How do you get a small protein to grip a surface made of both exposed backbone and greasy side chains? Backbone amides need hydrogen-bond partners in the right geometry, while the hydrocarbon around them needs a close fit that keeps water out. That is the problem at this site on an alpha/beta fold hydrolase from Streptomyces.

Target sequence: MQQFIDAAPGIRLWTEQRGARDAAPLLLIMGARASGVAWPEPLVDALAAHHRVIRYDHRDTGRSTWPFEERPYRIPDLADDAIAVLDHLGIDRAHVVGMSLGGMLAQLLLADHPDRLLSATLISTSALSSTPYTRPDGSTVPVAELPGIAPEVLELWARPAGPTAP

Starting minibinder, 63 residues: SRLVINMIVGPDITEEEVDRIVDSLEEVLGEEFGDAIEIQRTLLRFFREGKQYAQITLVVIKN

Predicted structure:
Amino acid sequence: MQQFIDAAPGIRLWTEQRGARDAAPLLLIMGARASGVAWPEPLVDALAAHHRVIRYDHRDTGRSTWPFEERPYRIPDLADDAIAVLDHLGIDRAHVVGMSLGGMLAQLLLADHPDRLLSATLISTSALSSTPYTRPDGSTVPVAELPGIAPEVLELWARPAGPTAP
Amino acid sequence: SRLVINMIVGPDITEEEVDRIVDSLEEVLGEEFGDAIEIQRTLLRFFREGKQYAQITLVVIKN
């Protein structure tokens, strides 16, 4: 089902839902310069077998508003858009799956709105950022050194109300 | 090149729910690339405020 939402003053976002409405919600966040329809249909269908899958067009993509020349925006505004999509659909908590820019947005959601997330999946294409993580000799690198997640985000999630042992 | 997938799972999510998402990703990766690919999967656990969280990393290596 396709639907437009008003995410902010003058900002209308195209959205699409697939899967049962009572299934666990899952928000797909696409990378830069690509419409949400760029998610592979086989992936959307596989996820929709057990999830209420939502995808949307970022500002300046696809059928959403193209405001940048008149009113430039920043990455935190795009993260706010993801929350606006959830709010419009009445979704309290969702799984989030983001690729590239969408992965960065998912990191912002982890940091700023952890109570809105069931999980966050961060998809990166950089093999160079993963080089120190695993060796052929079986040695394991720490989570904080894994590519695709900023150490600051891991520290925010690990930060205790009380003491945390390393 | 390599594709890295990191999944941070909150304390309220069951192992079965995690498996459904991971299985969907692996299925599409196997079909979309069609090549001999290697998927390296690691699991790391950590605690926050007495609750257990998990990070699951998939490293997809295209041969």

The binder lays its first strand along a target strand, with its helix against the neighbouring surface. All structures and changes in binding here come from computation, not from measurement. Each candidate is built on the current lead, the best design so far, which is initially the starting one.

The first candidate combines S24E and R48K. The binder's helical Ser24 sits against target Ala46 and Leu47, while its second-strand Arg48 rests on target Trp157 and hydrogen-bonds to the backbone of Trp157 and Arg159. In this variant, predicted recognition of the target is poorer than in the current lead. No reliable pose emerges. Glutamate may be unwelcome beside hydrocarbon, and lysine offers fewer hydrogen-bond donors than arginine, but the effects cannot be separated.

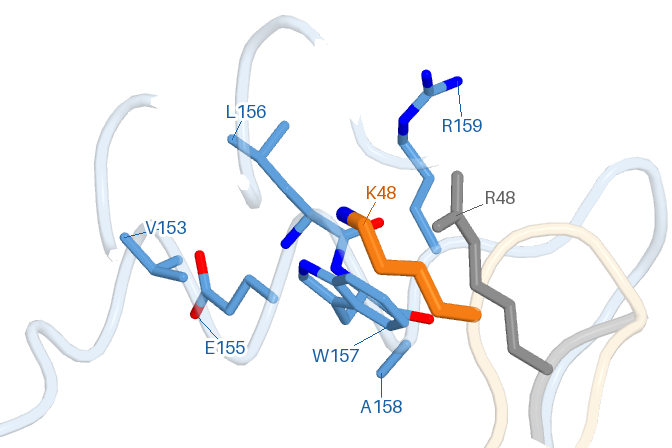
R48K near target Trp157 and Arg159, with the old side chain gray, the new one orange and target residues blue. Each close-up shows one of several predicted models, with close polar atoms joined by dashes; the text goes by what most predictions agree on, which may be fewer bonds.

Next come I13W and Q40L. The binder's Ile13, in the loop after the first strand, contacts target His95 and Leu118; Gln40, on the second strand, has no lasting contact. The pair is predicted to be strongly detrimental to binding. The model cannot place the binder with confidence. An indole may be too bulky here, although Q40L could contribute.

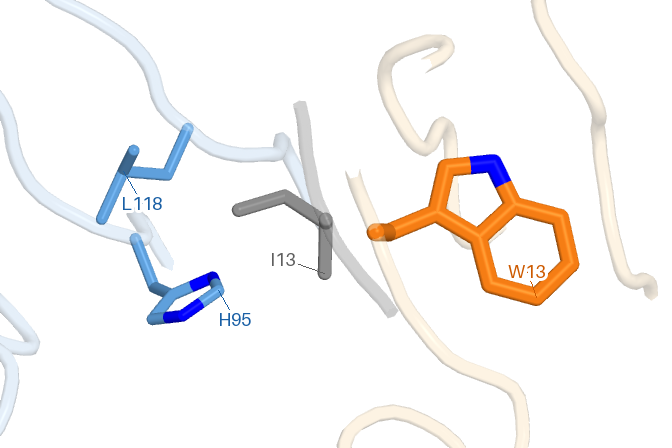
I13W beside target His95 and Leu118.

L3K and V4T both alter the first strand. Leu3 leans on target Ile123 and Thr125, and Val4 pairs its backbone with target Ser124 while touching Pro147. This candidate is flagged as probably far looser than the current lead in the prediction. It has no dependable pose. Both mutations make a nonpolar contact polar, so either could be responsible.

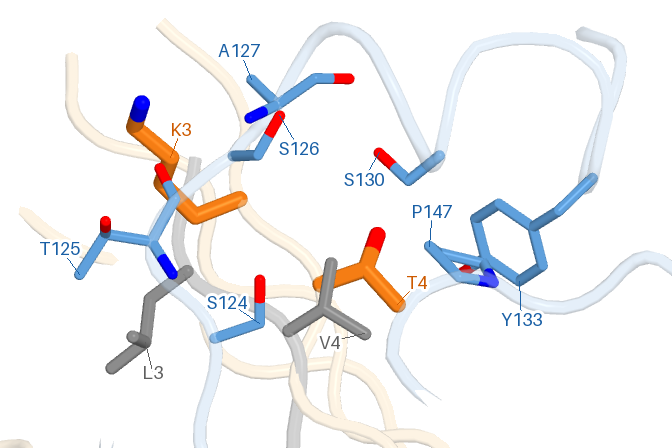
L3K and V4T near target Ser124, Thr125 and Pro147.

Another candidate pairs D12P with F47Y. The binder's loop residue Asp12 forms a salt bridge with target Arg93, whereas Phe47, on the second strand, makes no steady contact. Modelled recognition is poorer than in the current lead, and the placement becomes uncertain. Proline cannot form that salt bridge and constrains the loop, a plausible cost, though the tyrosine is not tested alone.

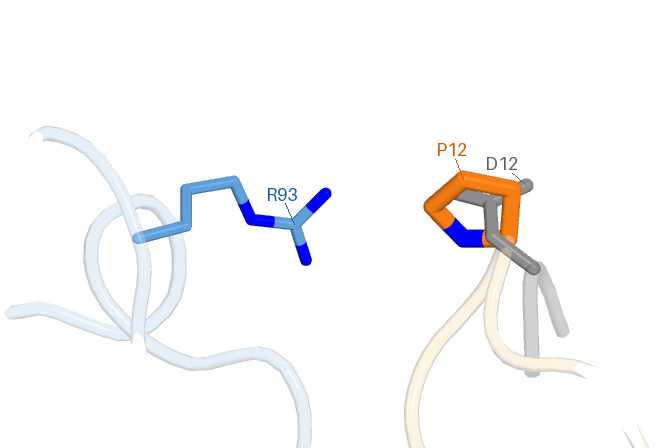
D12P beside target Arg93.

I5F arrives with R20S. First-strand Ile5 lies against target Ile123, and helical Arg20 against target His50. Together they are expected to be very detrimental to binding. No trustworthy pose results. The ring might crowd the strand pairing, or serine might be too short to cover the histidine.

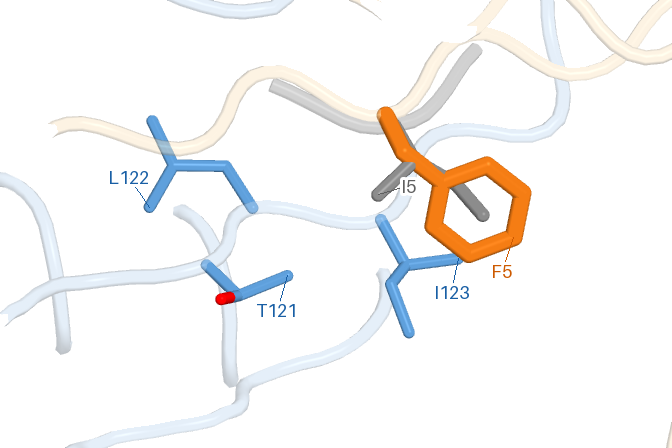
I5F beside target Thr121, Leu122 and Ile123.

V4I is tried alone, on the strand residue that pairs with target Ser124 and touches Pro147. It is flagged as probably tighter than the current lead, going by the model. The pose shifts, and Ile4 keeps the backbone hydrogen bond but drops the Pro147 contact. Isoleucine retains the beta branching that suits a strand, but the contacts do not explain the gain. V4I is carried forward.

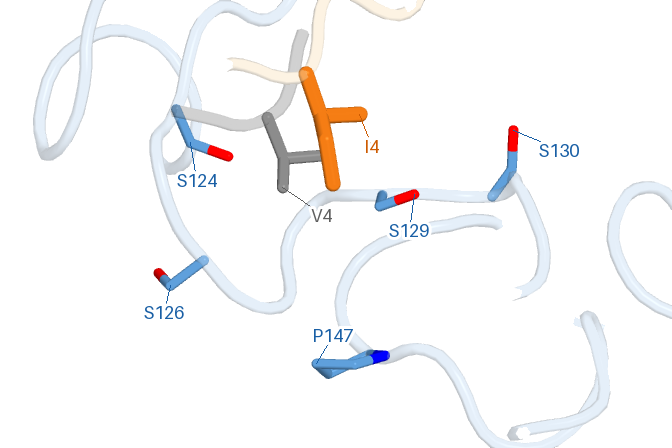
V4I near target Ser124, Ser126 and Pro147.

Q55R changes a third-strand residue that only grazes target Ser130. Predicted recognition is poorer than in the current lead. The binder moves, Arg55 brushes target Pro147, and binder Asn6 picks up packing against target Leu122. The arginine finds no charged partner, but nothing in these contacts clearly accounts for the loss.

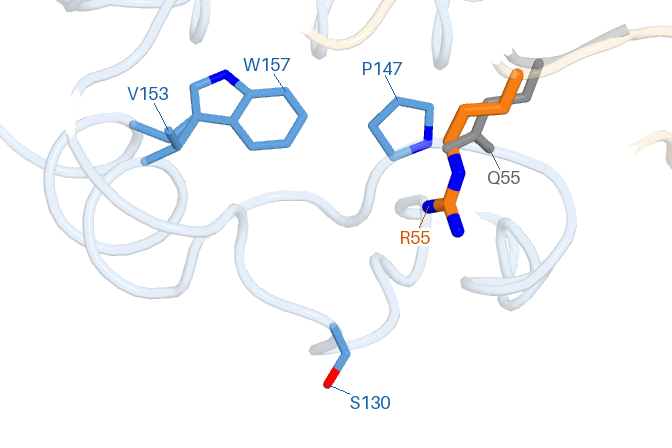
Q55R near target Ser130, Pro147 and Trp157.

E31Q removes a charge from the binder's helix, where Glu31 just reaches target Pro42. It is predicted to be neutral for binding. Gln31 makes the same glancing contact, suggesting that this charge matters little. The lead keeps its glutamate.

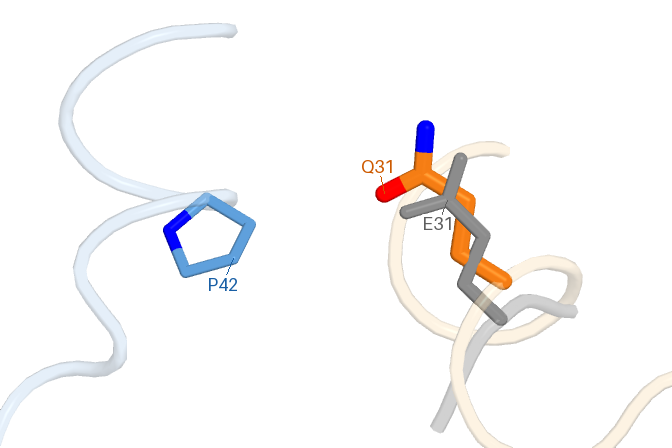
E31Q beside target Pro42.

S24D returns to the helical serine against target Ala46 and Leu47, this time with no accompanying mutation. The prediction flags it as probably looser than the current lead. The pose is no longer well defined. A carboxylate is costly to strip of water against nonpolar side chains, an explanation that also fits the earlier candidate containing S24E.

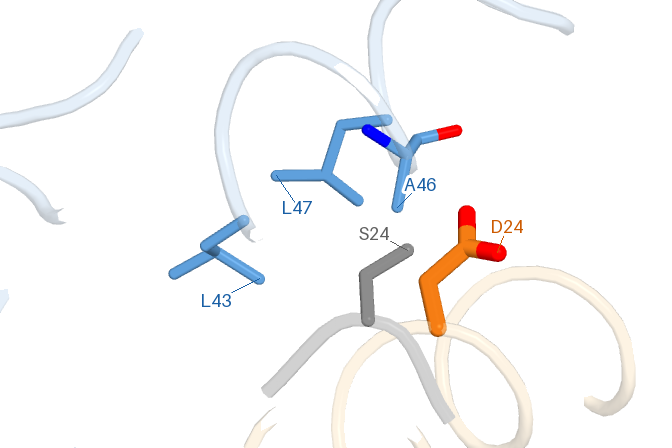
S24D facing target Leu43, Ala46 and Leu47.

Then come N6F and I13L. First-strand Asn6 pairs its backbone with target Leu122, and loop residue Ile13 touches target His95 and Leu118. Computed recognition is far poorer than in the current lead, with no convincing pose. Phenylalanine could keep the backbone bond in principle, but its bulk may disturb the pairing. Position 13 may also be sensitive to shape, though both of its substitutions come with a second mutation.

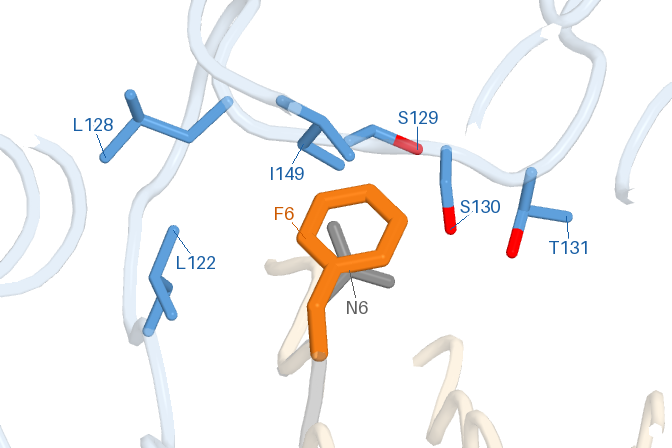
N6F near target Leu122, Ser130 and Ile149.

I21L swaps isomers in the helix, where Ile21 nestles among target Leu26, His51 and His95. It is expected to be detrimental to binding. Leu21 holds on to His51 alone, and binder Leu25 loses its contact with target Leu43. The two isomers are similarly greasy, so the position of the branch probably decides the fit.

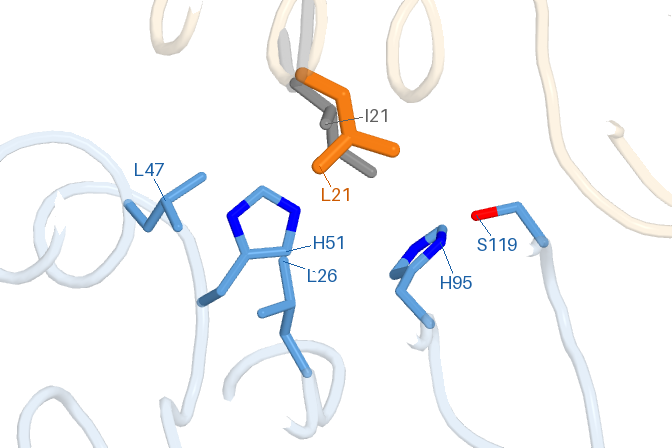
I21L among target Leu26, His51 and His95.

G10M adds a side chain just after the first strand, where Gly10 makes only a backbone hydrogen bond to target Leu118. It is flagged as probably far tighter than the current lead in the model. Met10 keeps that bond and settles against target Pro114, Leu117 and Leu118. As the pose adjusts, binder Met7 gains target Thr121 and binder Ile13 loses target His95. The flexible, nonpolar methionine apparently covers a hydrophobic patch that glycine leaves bare. G10M joins V4I in the lead.

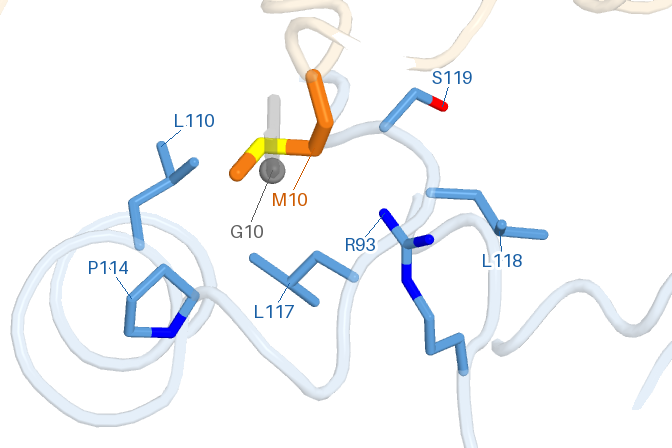
G10M beside target Pro114, Leu117 and Leu118.

M10P replaces that methionine, with its backbone bond and its packing on target Pro114, Leu117 and Leu118. Predicted recognition is poorer than in the current lead. In a shifted pose, Pro10 touches target Leu118 and Ser119, but the backbone bond is gone. Proline has no amide hydrogen and a short reach, which likely explains the loss, despite new hydrogen bonds from binder Glu17 to target His51 and His95.

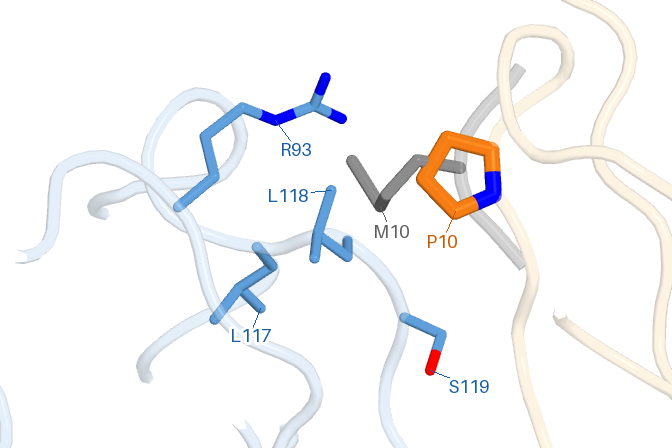
M10P near target Leu117, Leu118 and Ser119.

L25F is combined with I61T. Helical Leu25 touches target Leu43, while third-strand Ile61 has no persistent contact. The pair is predicted to be beneficial for binding. Phe25 keeps Leu43 and extends to target Val97, Thr121 and Ile123; Thr61 still makes no steady contact. With the accompanying shift, binder Arg20 hydrogen-bonds to target His50 and binder Leu44 meets target Val141. The ring plausibly fills space between the target's helix and sheet, but no candidate isolates its contribution. Both mutations are carried forward.

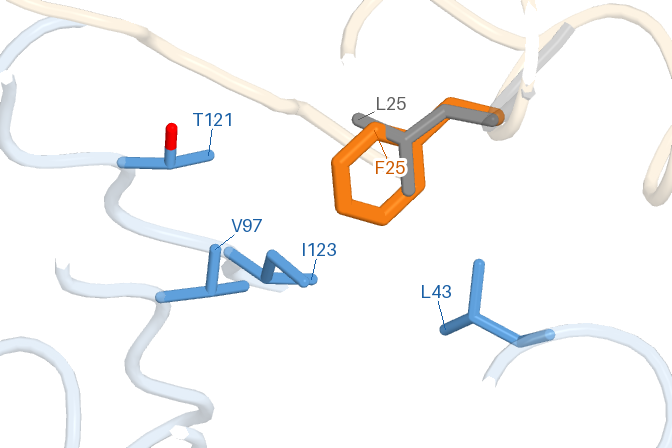
L25F among target Leu43, Val97, Thr121 and Ile123.

F25Q comes with Y53H. Phe25 occupies the hollow formed by target Leu43, Val97, Thr121 and Ile123, and third-strand Tyr53 has no stable contact in the current lead. The computation flags this candidate as probably far looser. It yields no credible pose. A polar amide should suit that hollow less than leucine or phenylalanine, although Y53H may share the blame.

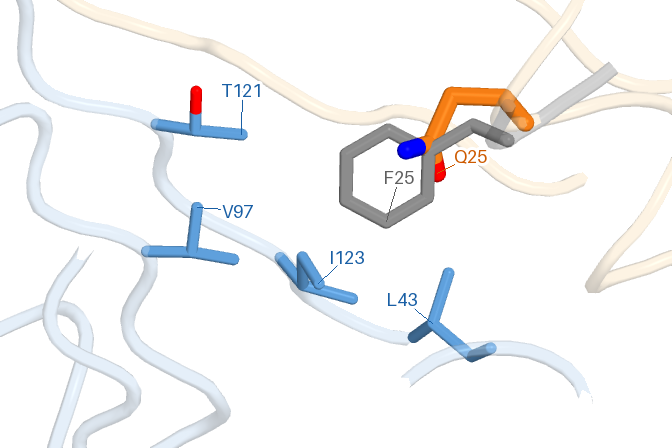
F25Q facing target Leu43, Val97, Thr121 and Ile123.

R48F and Q55I alter the second and third strands, at residues that by now have no consistent target contact. Modelled recognition is poorer than in the current lead. Phe48 finds no steady partner, while Ile55 reaches target Ile149. The pose moves: binder Ile8 gains target Leu122, but binder Met7 and Leu44 lose target Thr121 and Val141, respectively. The new packing may not repay what is displaced.

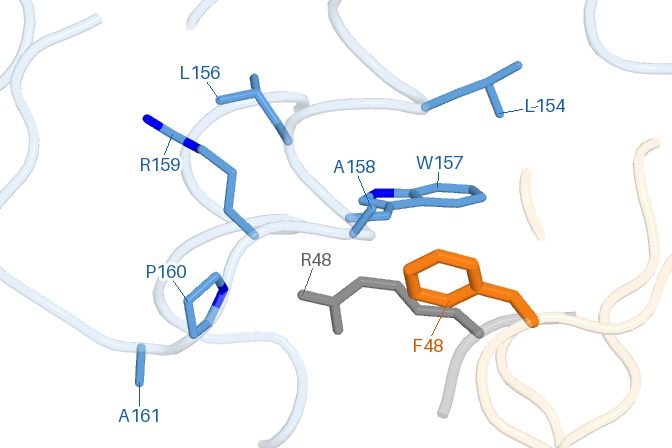
R48F near target Trp157, Arg159 and Pro160.

E49Y changes a binder loop residue that likewise lacks a lasting contact in the current lead. It is expected to be neutral for binding. Tyr49 does not engage the target either. A shift removes the hydrogen bond from binder Arg20 to target His50 and the contact of binder Leu44 with target Val141, suggesting that neither is decisive. The mutation is not kept.

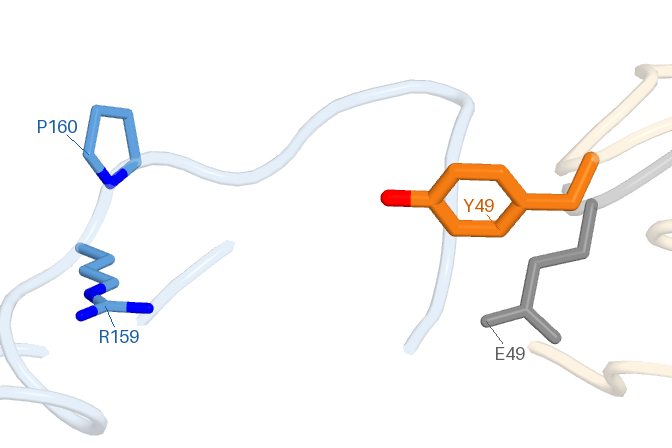
E49Y near target Arg159 and Pro160.

The best design overall carries V4I, G10M, L25F and I61T. It has a confidently modelled interface and is predicted to bind far better than the start.

Final sequence: SRLIINMIVMPDITEEEVDRIVDSFEEVLGEEFGDAIEIQRTLLRFFREGKQYAQITLVVTKN

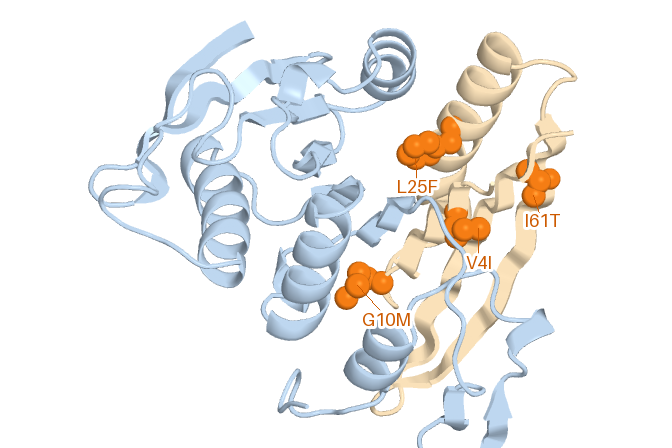
The final complex, with the target pale blue, the binder pale orange and side chains that differ from the start as orange spheres.

For this target, the predictions favor an unbroken run of backbone pairing, from binder positions 4, 6, 8 and 10 to target Ser124, Leu122, Ala120 and Leu118. Along that strand, keep aliphatic side chains: Leu3 and Ile5 against target Ile123, isoleucine at 4, and Ile8 against target Leu110. Position 10 does best with a long, flexible nonpolar side chain that reaches target Pro114 and Leu117 while preserving the backbone bond. The best design also retains Asp12 opposite target Arg93 and Ile13 against target Leu118, though neither is tested alone.

On the binder's helix, the predictions favor isoleucine at 21, a small uncharged residue at 24 and, with less direct evidence, a large hydrophobic ring at 25. They argue against proline at 10, leucine at 21 and a carboxylate at 24. Paired mutations also caution against polar residues at 3, 4 and 25, and aromatic bulk at 5, 6 and 13. The changes tried at the peripheral positions 31, 48, 49 and 55 bring no predicted gain.